The target is a membrane protein from the marine bacterium *Marinomonas ushuaiensis*, and the sequence shown may be only one of its domains. The binder is an antibody Fv made of two chains, VH and VL. Residues are numbered sequentially along each chain as shown; binder residues carry a VH or VL label, and the others belong to the target.

Target sequence: MEVKRFDSAEPYDAKGHFNMSAMRLQGKGVTNLEDYWVGFSTFLPGGGADKASAPTGKVYVVLKGEMTVTSSDGEVILGQYDSCYLPPNTERSIENKTNNPVQMLVISPN

Starting binder: VH: QVQLQQSGAELVKPGASVKLSCTPSGFTYSNYFVQWVKQRPEQGLEWIGRIVPKFGKTKYDPKFQGKATITADTSSNTAYLQLSSLTSEDTAVYYCASAEPGDDSDYYFEYWGQGTTVTVSS VL: DIEMTQSPSSLGVSVGEKVTMSCKSSQNSDKFFGAGLFLAWYQQKPGQSPKLLIYWISKRHSGVPDRFTGTGSGTDFTLTISSVKAEDLAVYYCQQGGGGSFTFGAGTKLELK

The two are predicted to dock like this:
């Protein structure tokens, strides 16, 4: 069993993201988990990620607030505990269009 | 701008050990990997392993387990590659390489050090 | 345990010619949630460190000229130089990544006539 304490996680800015912070909770050299990683992202009002695609699929799980996700399939607003799956190579943008912070998990294979 | 400064060339005898260094600077984010890559004369590139200097976590290609030991100094973020029980097969240029951390940006080698030549000679 | 096979091992060309080189993986990268293959191309000029050209199969790194194009899917990948210049004399390596492990091809040496 390998535990990561949230208070020991160190935030960083991710390329293509703005007005937000990201932390690694599991995987990617933070723990020994190698098949996927779990990130914790906090978006300030107006924060988000630029339109981009990636070779890995992503799962977003909103923990607090409301996050707008836009893709070729349209636009959706994810509220608390809503989740979405973005298949590999899906072009998407995300934005916190509210006046409250958004907290969201990001889960991705390596 | 990101730079990876490597230690100077080494001329060593068979059976000895050597420790190479790689000192990163200019990264925007602190949780970058430092990768080690071997290039023998007239041969291609071989990944040895990597470390996250901030966290000390390592991973090795199985071919280099027992040959290579990767460490880091957390105060300077200098990464080290130690090669043990040197043979002529270890004569190569050794690179360190890295990328800015991201969701999908650290699966390729964006920045490279200048390389350190190790020559194992009797 | 993915092997990367590059062909040809060397290639002689004239300035202005179109060049195509191949990189083939021994297997698809199957990842949790159907991940894709992280494939990159590097250029290494004589006496220099490798330089990133292409990442994620087809994305040009900053400052890489438009004449360099990466394509491919599945296990078959291609680097194309649309019109070779004298400064393109180098060895070109493909590399797969993912899961924190990396494999390089043996390289394709581009020689100008």
């Amino acid at each position: 069993m390998e535990v990561k304490r949230f208070d020991s996680a160190e935030p960083y800015d991710a390329k293509g993201h703005f007005n937000m912070s990201a932390m690694r909770l599991q995987g990617k050299g933070v723990t020994n988990l190698e098949d996927y990683w779990v990130g914790f992202s906090t978006f300030l009002p107006g924060g988000g990620a630029d339109k981009a695609s990636a070779p890995t699929g992503k799962v977003y799980v909103v923990l607090k607030g409301e996050m707008t996700v836009t893709s070729s399939d349209g636009e959706v607003i994810l509220g608390q505990y809503d989740s979405c799956y973005l298949p590999p190579n899906t072009e998407r943008s995300i934005e916190n269009k509210t006046n409250n912070p958004v907290q969201m998990l990001v889960i991705s294979p390596n | 701008q990101v730079q990876l400064q490597q230690s100077g060339a080494e001329l060593v005898k068979p059976g000895a050990s050597v420790k190479l260094s790689c000192t990163p600077s200019g990264f925007t984010y602190s949780n970058y990997f430092v990768q080690w890559v071997k290039q023998r004369p007239e041969q291609g590139l071989e990944w040895i392993g990597r470390i996250v200097p901030k966290f000390g976590k390592t991973k090795y290609d199985p071919k280099f387990q027992g040959k290579a030991t990767i460490t880091a100094d957390t105060s300077s973020n200098t990464a080290y590659l130690q090669l043990s029980s040197l043979t002529s097969e270890d004569t190569a240029v050794y690179y360190c390489a890295s990328a800015e951390p991201g969701d999908d940006s650290d699966y390729y080698f964006e920045y490279w050090g200048q390389g350190t030549t190790v020559t194992v000679s009797s | 345990d993915i092997e990367m096979t590059q062909s040809p091992s060397s290639l002689g060309v004239s300035v202005g010619e179109k060049v195509t080189m191949s990189c083939k993986s021994s297997q698809n990268s199957d990842k949790f949630f159907g991940a894709g293959l992280f494939l990159a191309w590097y250029q290494q000029k004589p006496g220099q460190s490798p330089k990133l050209l292409i990442y994620w199969i087809s994305k040009r790194h900053s400052g890489v000229p438009d004449r360099f194009t990466g394509t491919g899917s599945g296990t078959d990948f291609t680097l194309t130089i649309s019109s070779v210049k004298a400064e393109d004399l180098a060895v070109y390596y493909c590399q797969q990544g993912g899961g924190g492990s990396f494999t390089f091809g043996a390289g394709t040496k581009l020689e100008l006539k």

The site is built mostly from loops: the stretch from E2 to K15, the turn from K28 to D35, and the segment from S53 to T56. Strand residues such as R24, W37, K58, Y85 and P109 complete it. Charge is mixed, with acidic E2, E10 and E34 lying among basic K4, K15, R24, K28 and K58. In the starting model, lysines VH K54, K57 and K59 paired with E10, E2 and E34, while the acidic VH D103, D104 and D106 paired with R24, K58 and K28. The VL chain covered P55, T56 and P109, largely with aromatic residues. All structures, and all judgments of better or worse binding, came from computation; nothing here was measured in a laboratory.

The first candidate combined VH F33W/G102L with VL K31D/F38I. In the starting design, VH F33 lay against K28, VH G102 made backbone H-bonds to R24 and K28, VL K31 touched P109, and VL F38 covered P55, T56 and N110. The candidate came out behind in the prediction, and the starting design remained the current lead. The new side chains could not be placed reliably, so their contacts are unknown. One possible reason is the bulk of leucine at a position that had worked through its backbone, but the four mutations cannot be separated.

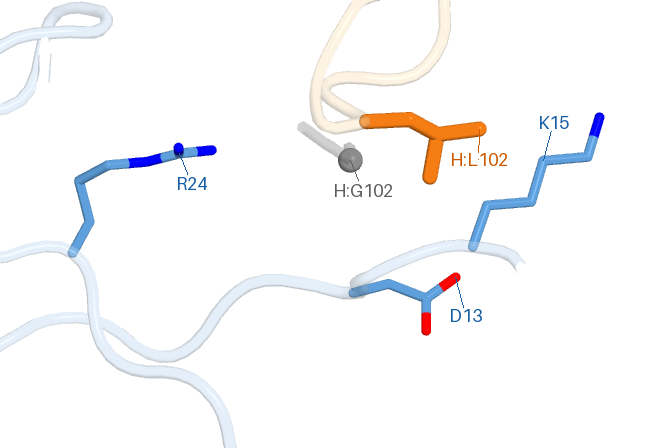
VH G102L near target residues D13, K15 and R24, with the old side chain in gray, the new one in orange and the target in blue. In every panel, a dashed line is a polar contact in that particular model; the description keeps to bonds found in a majority of the models.

The next candidate carried one mutation, VH Y107K. Y107 packed against K28 and N110 and formed an H-bond with N110. The change was expected to hurt binding, and the lead was kept. The model gave no dependable position for the lysine. A likely reason is charge: lysine put a second positive group near K28 and gave up an aromatic ring.

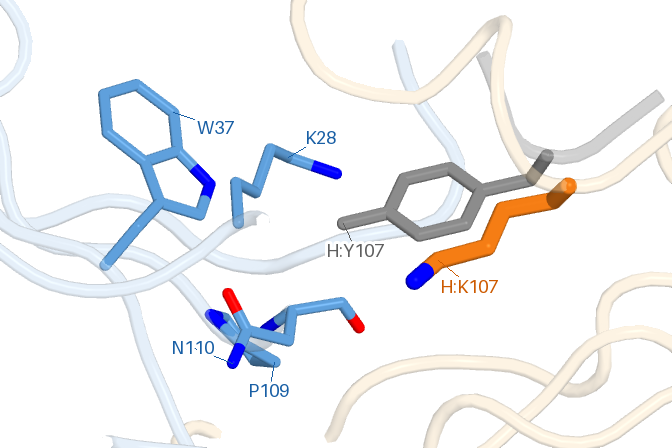
VH Y107K with target residues K28, W37, P109 and N110.

VL F38Y was then tried alone. F38 packed on P55, T56 and N110. The mutation was predicted to stabilize the complex by a large margin, and it became the current lead. Y38 still packed on P55 and T56 and gained an H-bond to T56, though contact with N110 was lost. Elsewhere, VH N31 and F55 now reached E10. The added hydroxyl probably mattered, since it supplied a polar contact while the ring stayed in use.

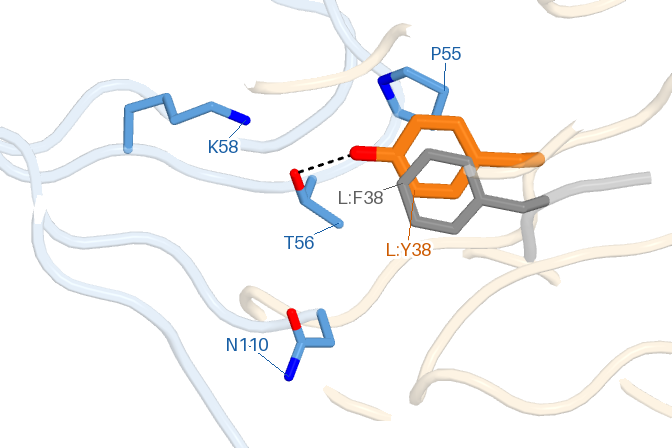
VL F38Y with target residues P55, T56, K58 and N110.

Another candidate joined four VH mutations, Y29S/P101A/G102Q/Y107N. In the lead, Y29 packed on P11, Y12 and D13; P101 shared a backbone-to-backbone H-bond with D13; G102 made backbone H-bonds to R24 and K28; and Y107 held K28 and N110. This set came out far behind in the prediction and was dropped. None of the new contacts could be read with confidence. The loss of two aromatic rings may have contributed, but no single mutation can be blamed.

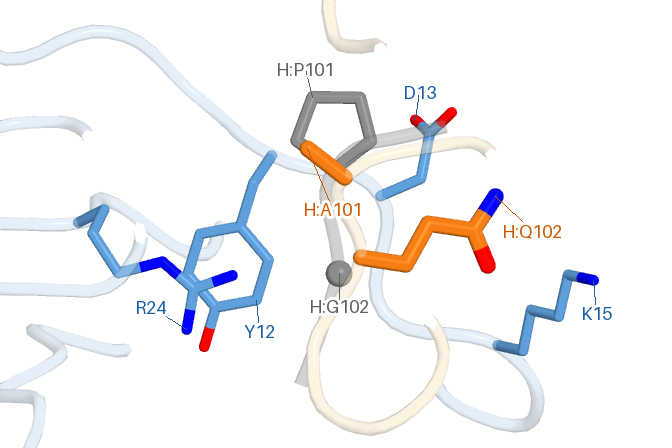
VH G102Q and P101A with target residues Y12, D13, K15 and R24.

VH G102S/D104Y/Y107R was next paired with VL G34Y. G102 and Y107 had the roles already described, D104 formed a salt bridge with K58 and an H-bond with T56, and VL G34 shared a backbone-to-backbone H-bond with G57. The combination was predicted to destabilize the complex strongly, so the lead stood. The mutated residues had no trustworthy placement. Charge offers a plausible reason: D104Y removed the acidic partner of K58, while Y107R added a positive group near K28.

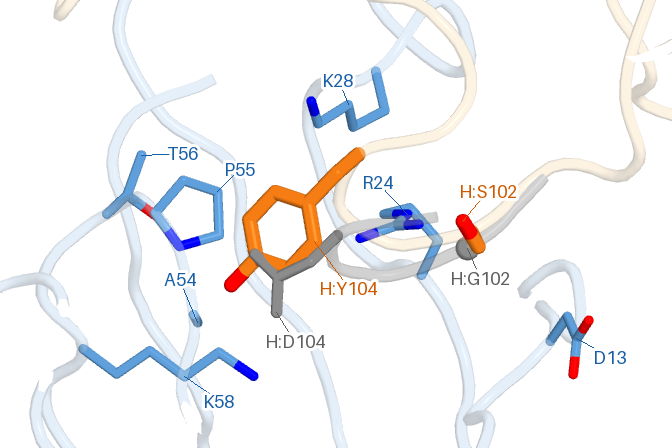
VH D104Y and G102S with target residues D13, R24, K28, A54, P55, T56 and K58.

The following candidate combined VH D106Y with VL F33A. D106 formed a salt bridge with K28 and packed against it; VL F33 packed on Y85. The pair was expected to hurt binding badly, and neither mutation was kept. The model left both new side chains unresolved. Tyrosine carries no negative charge to offer K28, which may explain part of the drop, although the F33A change could also have contributed.

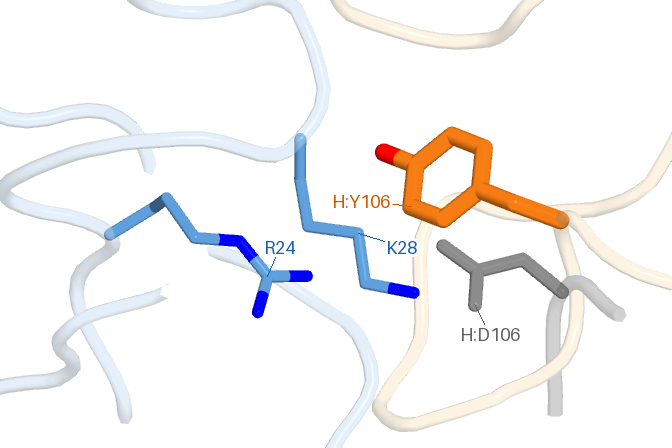
VH D106Y with target residues R24 and K28.

VH F55Y was tested alone. In the lead, F55 packed on E10 and V30. The prediction put this candidate level with the lead, which was left unchanged. Y55 kept both packing contacts and added H-bonds to K4 and E10. Tyrosine was evidently tolerated here, but the contacts do not explain why the extra H-bonds brought no predicted gain.

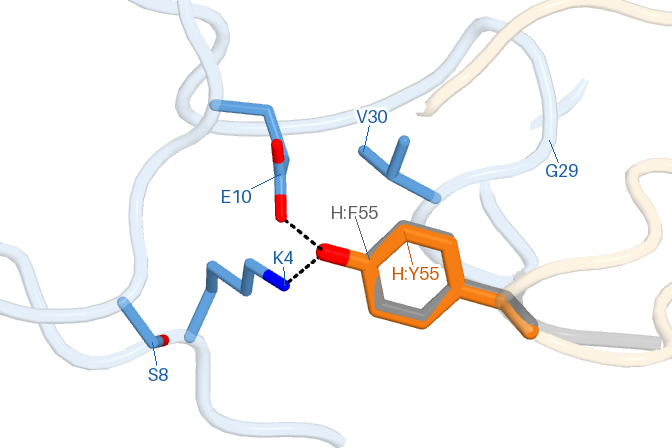
VH F55Y with target residues K4, S8, E10, G29 and V30.

Position 106 was revisited with VH D106R alone, again replacing the residue that paired with K28. The mutation was predicted to destabilize the complex by a wide margin, and D106 stayed. The arginine had no well-defined position in the model. The simplest inference is charge reversal, with an attraction to K28 replaced by a repulsion.

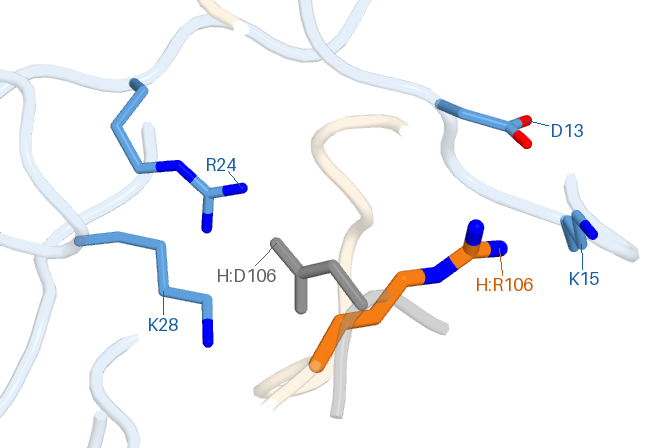
VH D106R with target residues D13, K15, R24 and K28.

The same mutation returned in VH N31D/D106R. N31 packed on E10 and V30 in the lead. This candidate, too, fell far behind in the prediction and was set aside. Neither new side chain could be placed with confidence. Since D106R alone had already been costly, it probably accounts for much of the loss; the separate effect of N31D remains unknown.

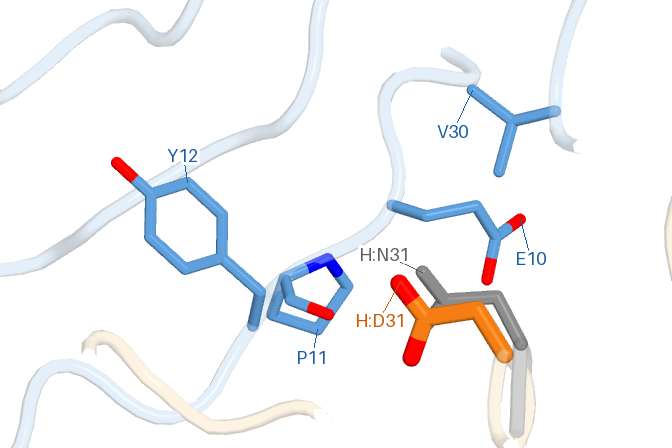
VH N31D, laid onto the earlier design's pose, with target residues E10, P11, Y12 and V30.

VH Y29N was then joined to VL Y38T. Y29 packed on P11, Y12 and D13, while VL Y38 packed on P55 and T56 and held T56 by an H-bond. The pair was expected to hurt binding severely, and the lead was retained. N29 kept only a slight contact with D13, and T38 touched P55 alone. VH D103 gained a salt bridge with R24, but VH N31 and F55 lost E10. Both mutations replaced a large aromatic ring with a smaller side chain, a likely shared weakness.

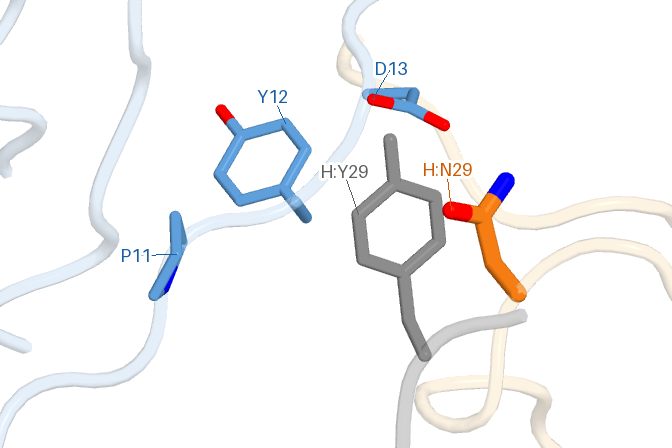
VH Y29N with target residues P11, Y12 and D13.

A broader set placed VH Y108K beside VL G34K/Y38I/G98S. Y108 had only a slight contact with K15, and G98 only a slight one with N110; G34 and Y38 made the contacts with G57, P55 and T56 already described. The candidate came out behind in the prediction, and nothing was carried forward. K108 sat near K15, I38 kept P55 but lost T56, K34 made only weak contacts, and S98 made no steady one. The like charges of K108 and K15 may have contributed, though the set does not isolate them.

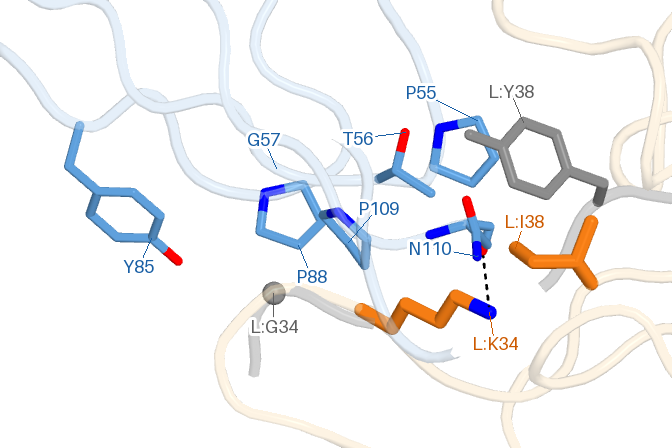
VL G34K and Y38I with target residues P55, T56, G57, Y85, P88, P109 and N110.

VL G34P/Y38F changed two of those positions differently. G34 still offered its backbone H-bond to G57, and Y38 its packing and H-bond. The pair was predicted to weaken the complex, so both original residues remained. F38 still packed on P55 and T56 but had no H-bond to T56, while P34 made no steady target contact. The missing hydroxyl is a reasonable partial explanation, with the effect of G34P left unseparated.

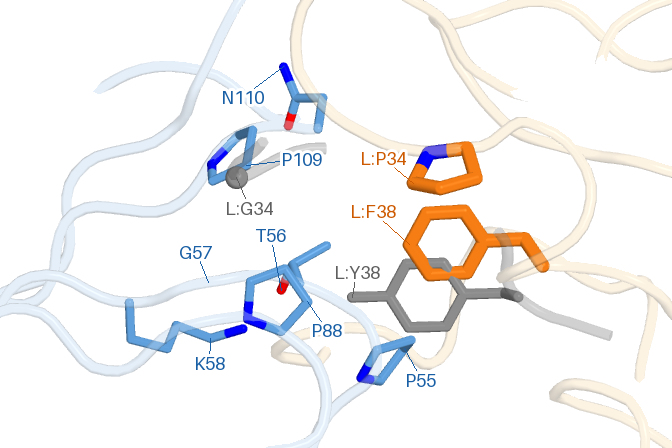
VL Y38F and G34P with target residues P55, T56, G57, K58, P88, P109 and N110.

VL Y38F reappeared with L39V, alongside VH N31S/F33Y. In the lead, N31 packed on E10 and V30, Y38 held P55 and T56, and neither VH F33 nor VL L39 had a steady target contact. The prediction placed this candidate behind the lead, which did not change. VH Y33 gained packing on K28 and side-chain H-bonds to the backbone of K28 and G29, yet S31 barely reached E10 and F38 again lacked the T56 H-bond. That lost polar contact may have outweighed the gains.

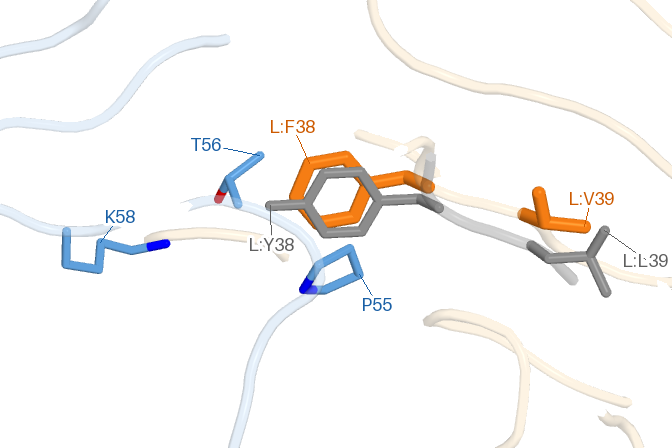
VL Y38F and L39V with target residues P55, T56 and K58.

VH Y107K was tried again, now with VL G98T. Y107 packed on K28 and N110 and H-bonded to N110; G98 only grazed N110. The combination was predicted to destabilize the complex greatly, and the lead was kept. K107 still packed on N110 but lost both the H-bond and the contact with K28, while T98 grazed N110 much as glycine had. Like charge at K28 again seems the plainest reason.

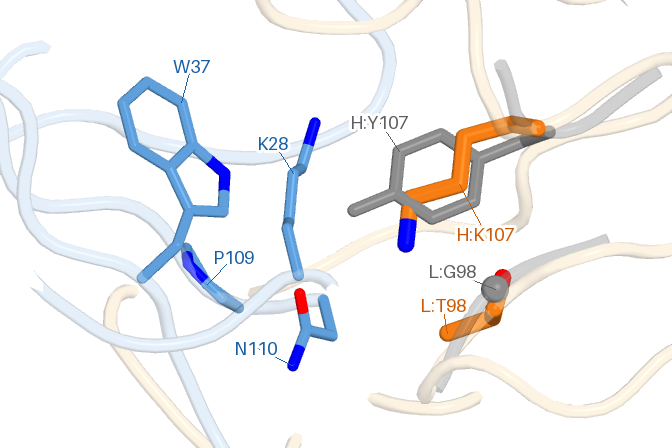
VH Y107K and VL G98T with target residues K28, W37, P109 and N110.

VH N31G/F55Y revisited two positions that both packed on E10 and V30. The candidate came out ahead in the prediction, and both mutations entered the current lead. Y55 H-bonded to K4 and kept V30, while G31 made only slight contacts with E10 and R24. Nearby, VH Y29 moved onto E10 and R24, and VH S30 gained a backbone H-bond to E10. Because F55Y alone had made no difference, N31G or the pairing probably mattered, perhaps because the smaller glycine left room for its neighbors.

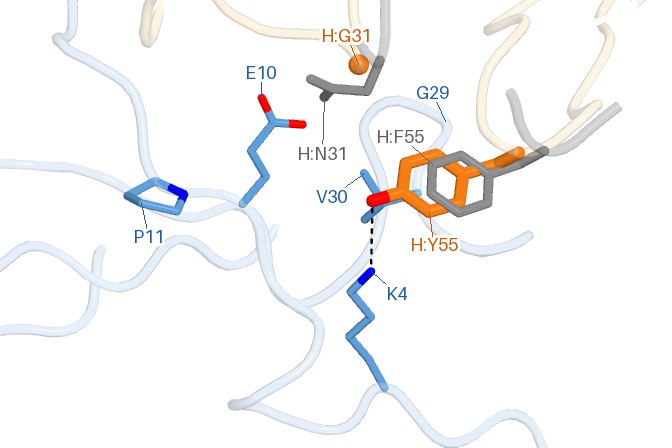
VH F55Y and N31G with target residues K4, E10, P11, G29 and V30.

VH T28D was next combined with VL Y38L/Y55G/G99I. T28 lightly touched E10, VL Y55 lightly touched K15, Y38 held P55 and T56, and G99 shared a backbone-to-backbone H-bond with N110. The set was expected to hurt binding strongly, and the lead stood. No new side chain was placed reliably. Leucine cannot form the side-chain H-bond that tyrosine made with T56, one likely cost among several possible ones.

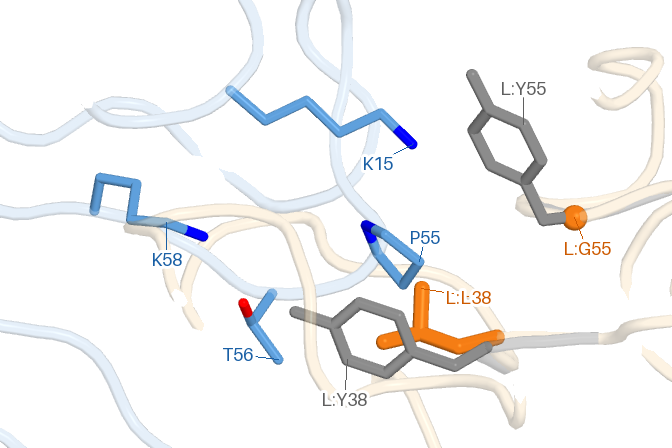
VL Y38L and Y55G, laid onto the earlier design's pose, with target residues K15, P55, T56 and K58.

VH S30T/E100D/S105D was then tried with VL S101T. S30 H-bonded to E10 through both backbone and side chain, S105 lightly touched K15, and neither VH E100 nor VL S101 had a steady target contact. The candidate was predicted to stabilize the complex further, and all four mutations were adopted. T30 kept both H-bonds and added packing on E10; D100 and D105 both packed on K15; T101 still made no steady contact. Added negative charge at position 105 suits K15, although the gain cannot be assigned to one mutation.

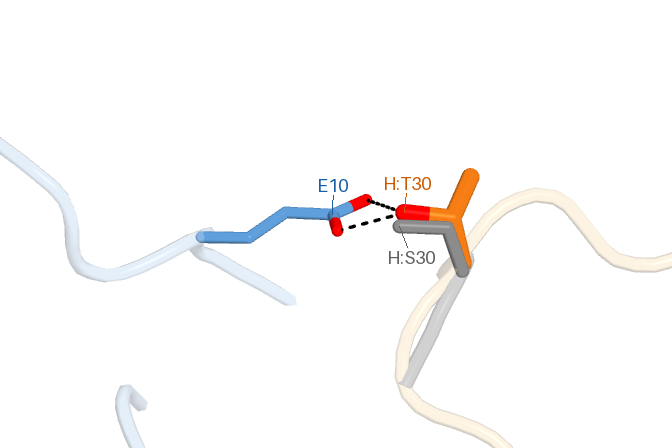
VH S30T with target residue E10.

This last candidate was the overall best, predicted to be far better than the starting design, with a well-defined modelled interface. It carried VH S30T/N31G/F55Y/E100D/S105D and VL F38Y/S101T.

Final binder: VH: QVQLQQSGAELVKPGASVKLSCTPSGFTYTGYFVQWVKQRPEQGLEWIGRIVPKYGKTKYDPKFQGKATITADTSSNTAYLQLSSLTSEDTAVYYCASADPGDDDDYYFEYWGQGTTVTVSS VL: DIEMTQSPSSLGVSVGEKVTMSCKSSQNSDKFFGAGLYLAWYQQKPGQSPKLLIYWISKRHSGVPDRFTGTGSGTDFTLTISSVKAEDLAVYYCQQGGGGTFTFGAGTKLELK

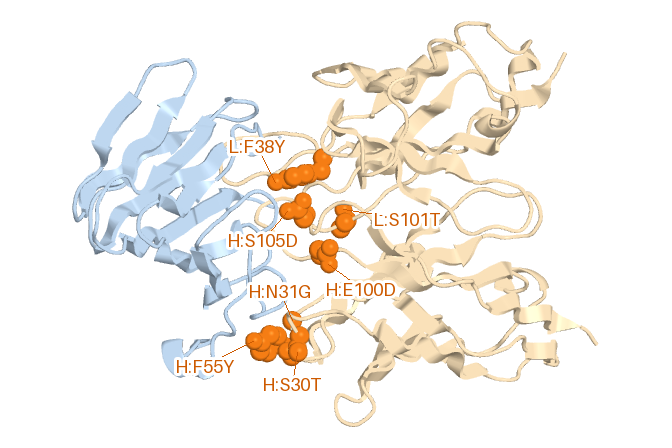
The whole final complex, with the target in pale blue, the binder in pale orange, and side chains that differ from the start shown as orange spheres.

The predictions favor a binder that matches this target's alternating charges and covers P55 and T56 with an aromatic, H-bonding side chain. VL position 38 gave the clearest lesson. Tyrosine was strongly favored over phenylalanine in a direct comparison, and every candidate replacing it with phenylalanine, isoleucine, leucine or threonine fell behind, though always alongside other mutations.

VH 106 favors an acid facing K28 and R24; arginine there was predicted to be very costly on its own, and tyrosine did poorly in a pair. VH 107 favors tyrosine beside K28 and N110, and lysine should be avoided. Asparagine and arginine also appeared there only in losing combinations. Acidic residues at VH 103 to 105 suit the basic surface formed by R24, K58 and K15, but their individual value is less certain.

Around E10, the favored arrangement was tyrosine at VH 29, threonine at 30 and glycine at 31, with tyrosine at 55 reaching K4. These choices rest partly on combined mutations. VH K54, K57 and K59 paired with E10, E2 and E34 in the final model and were never varied, so keeping them is prudent rather than proven. VH G102 and VL G34 and G99 contributed through their backbones, and each substitution tried there belonged to a losing set. The main things to avoid are positive charge near K28 or K15, and loss of the tyrosine at VL 38.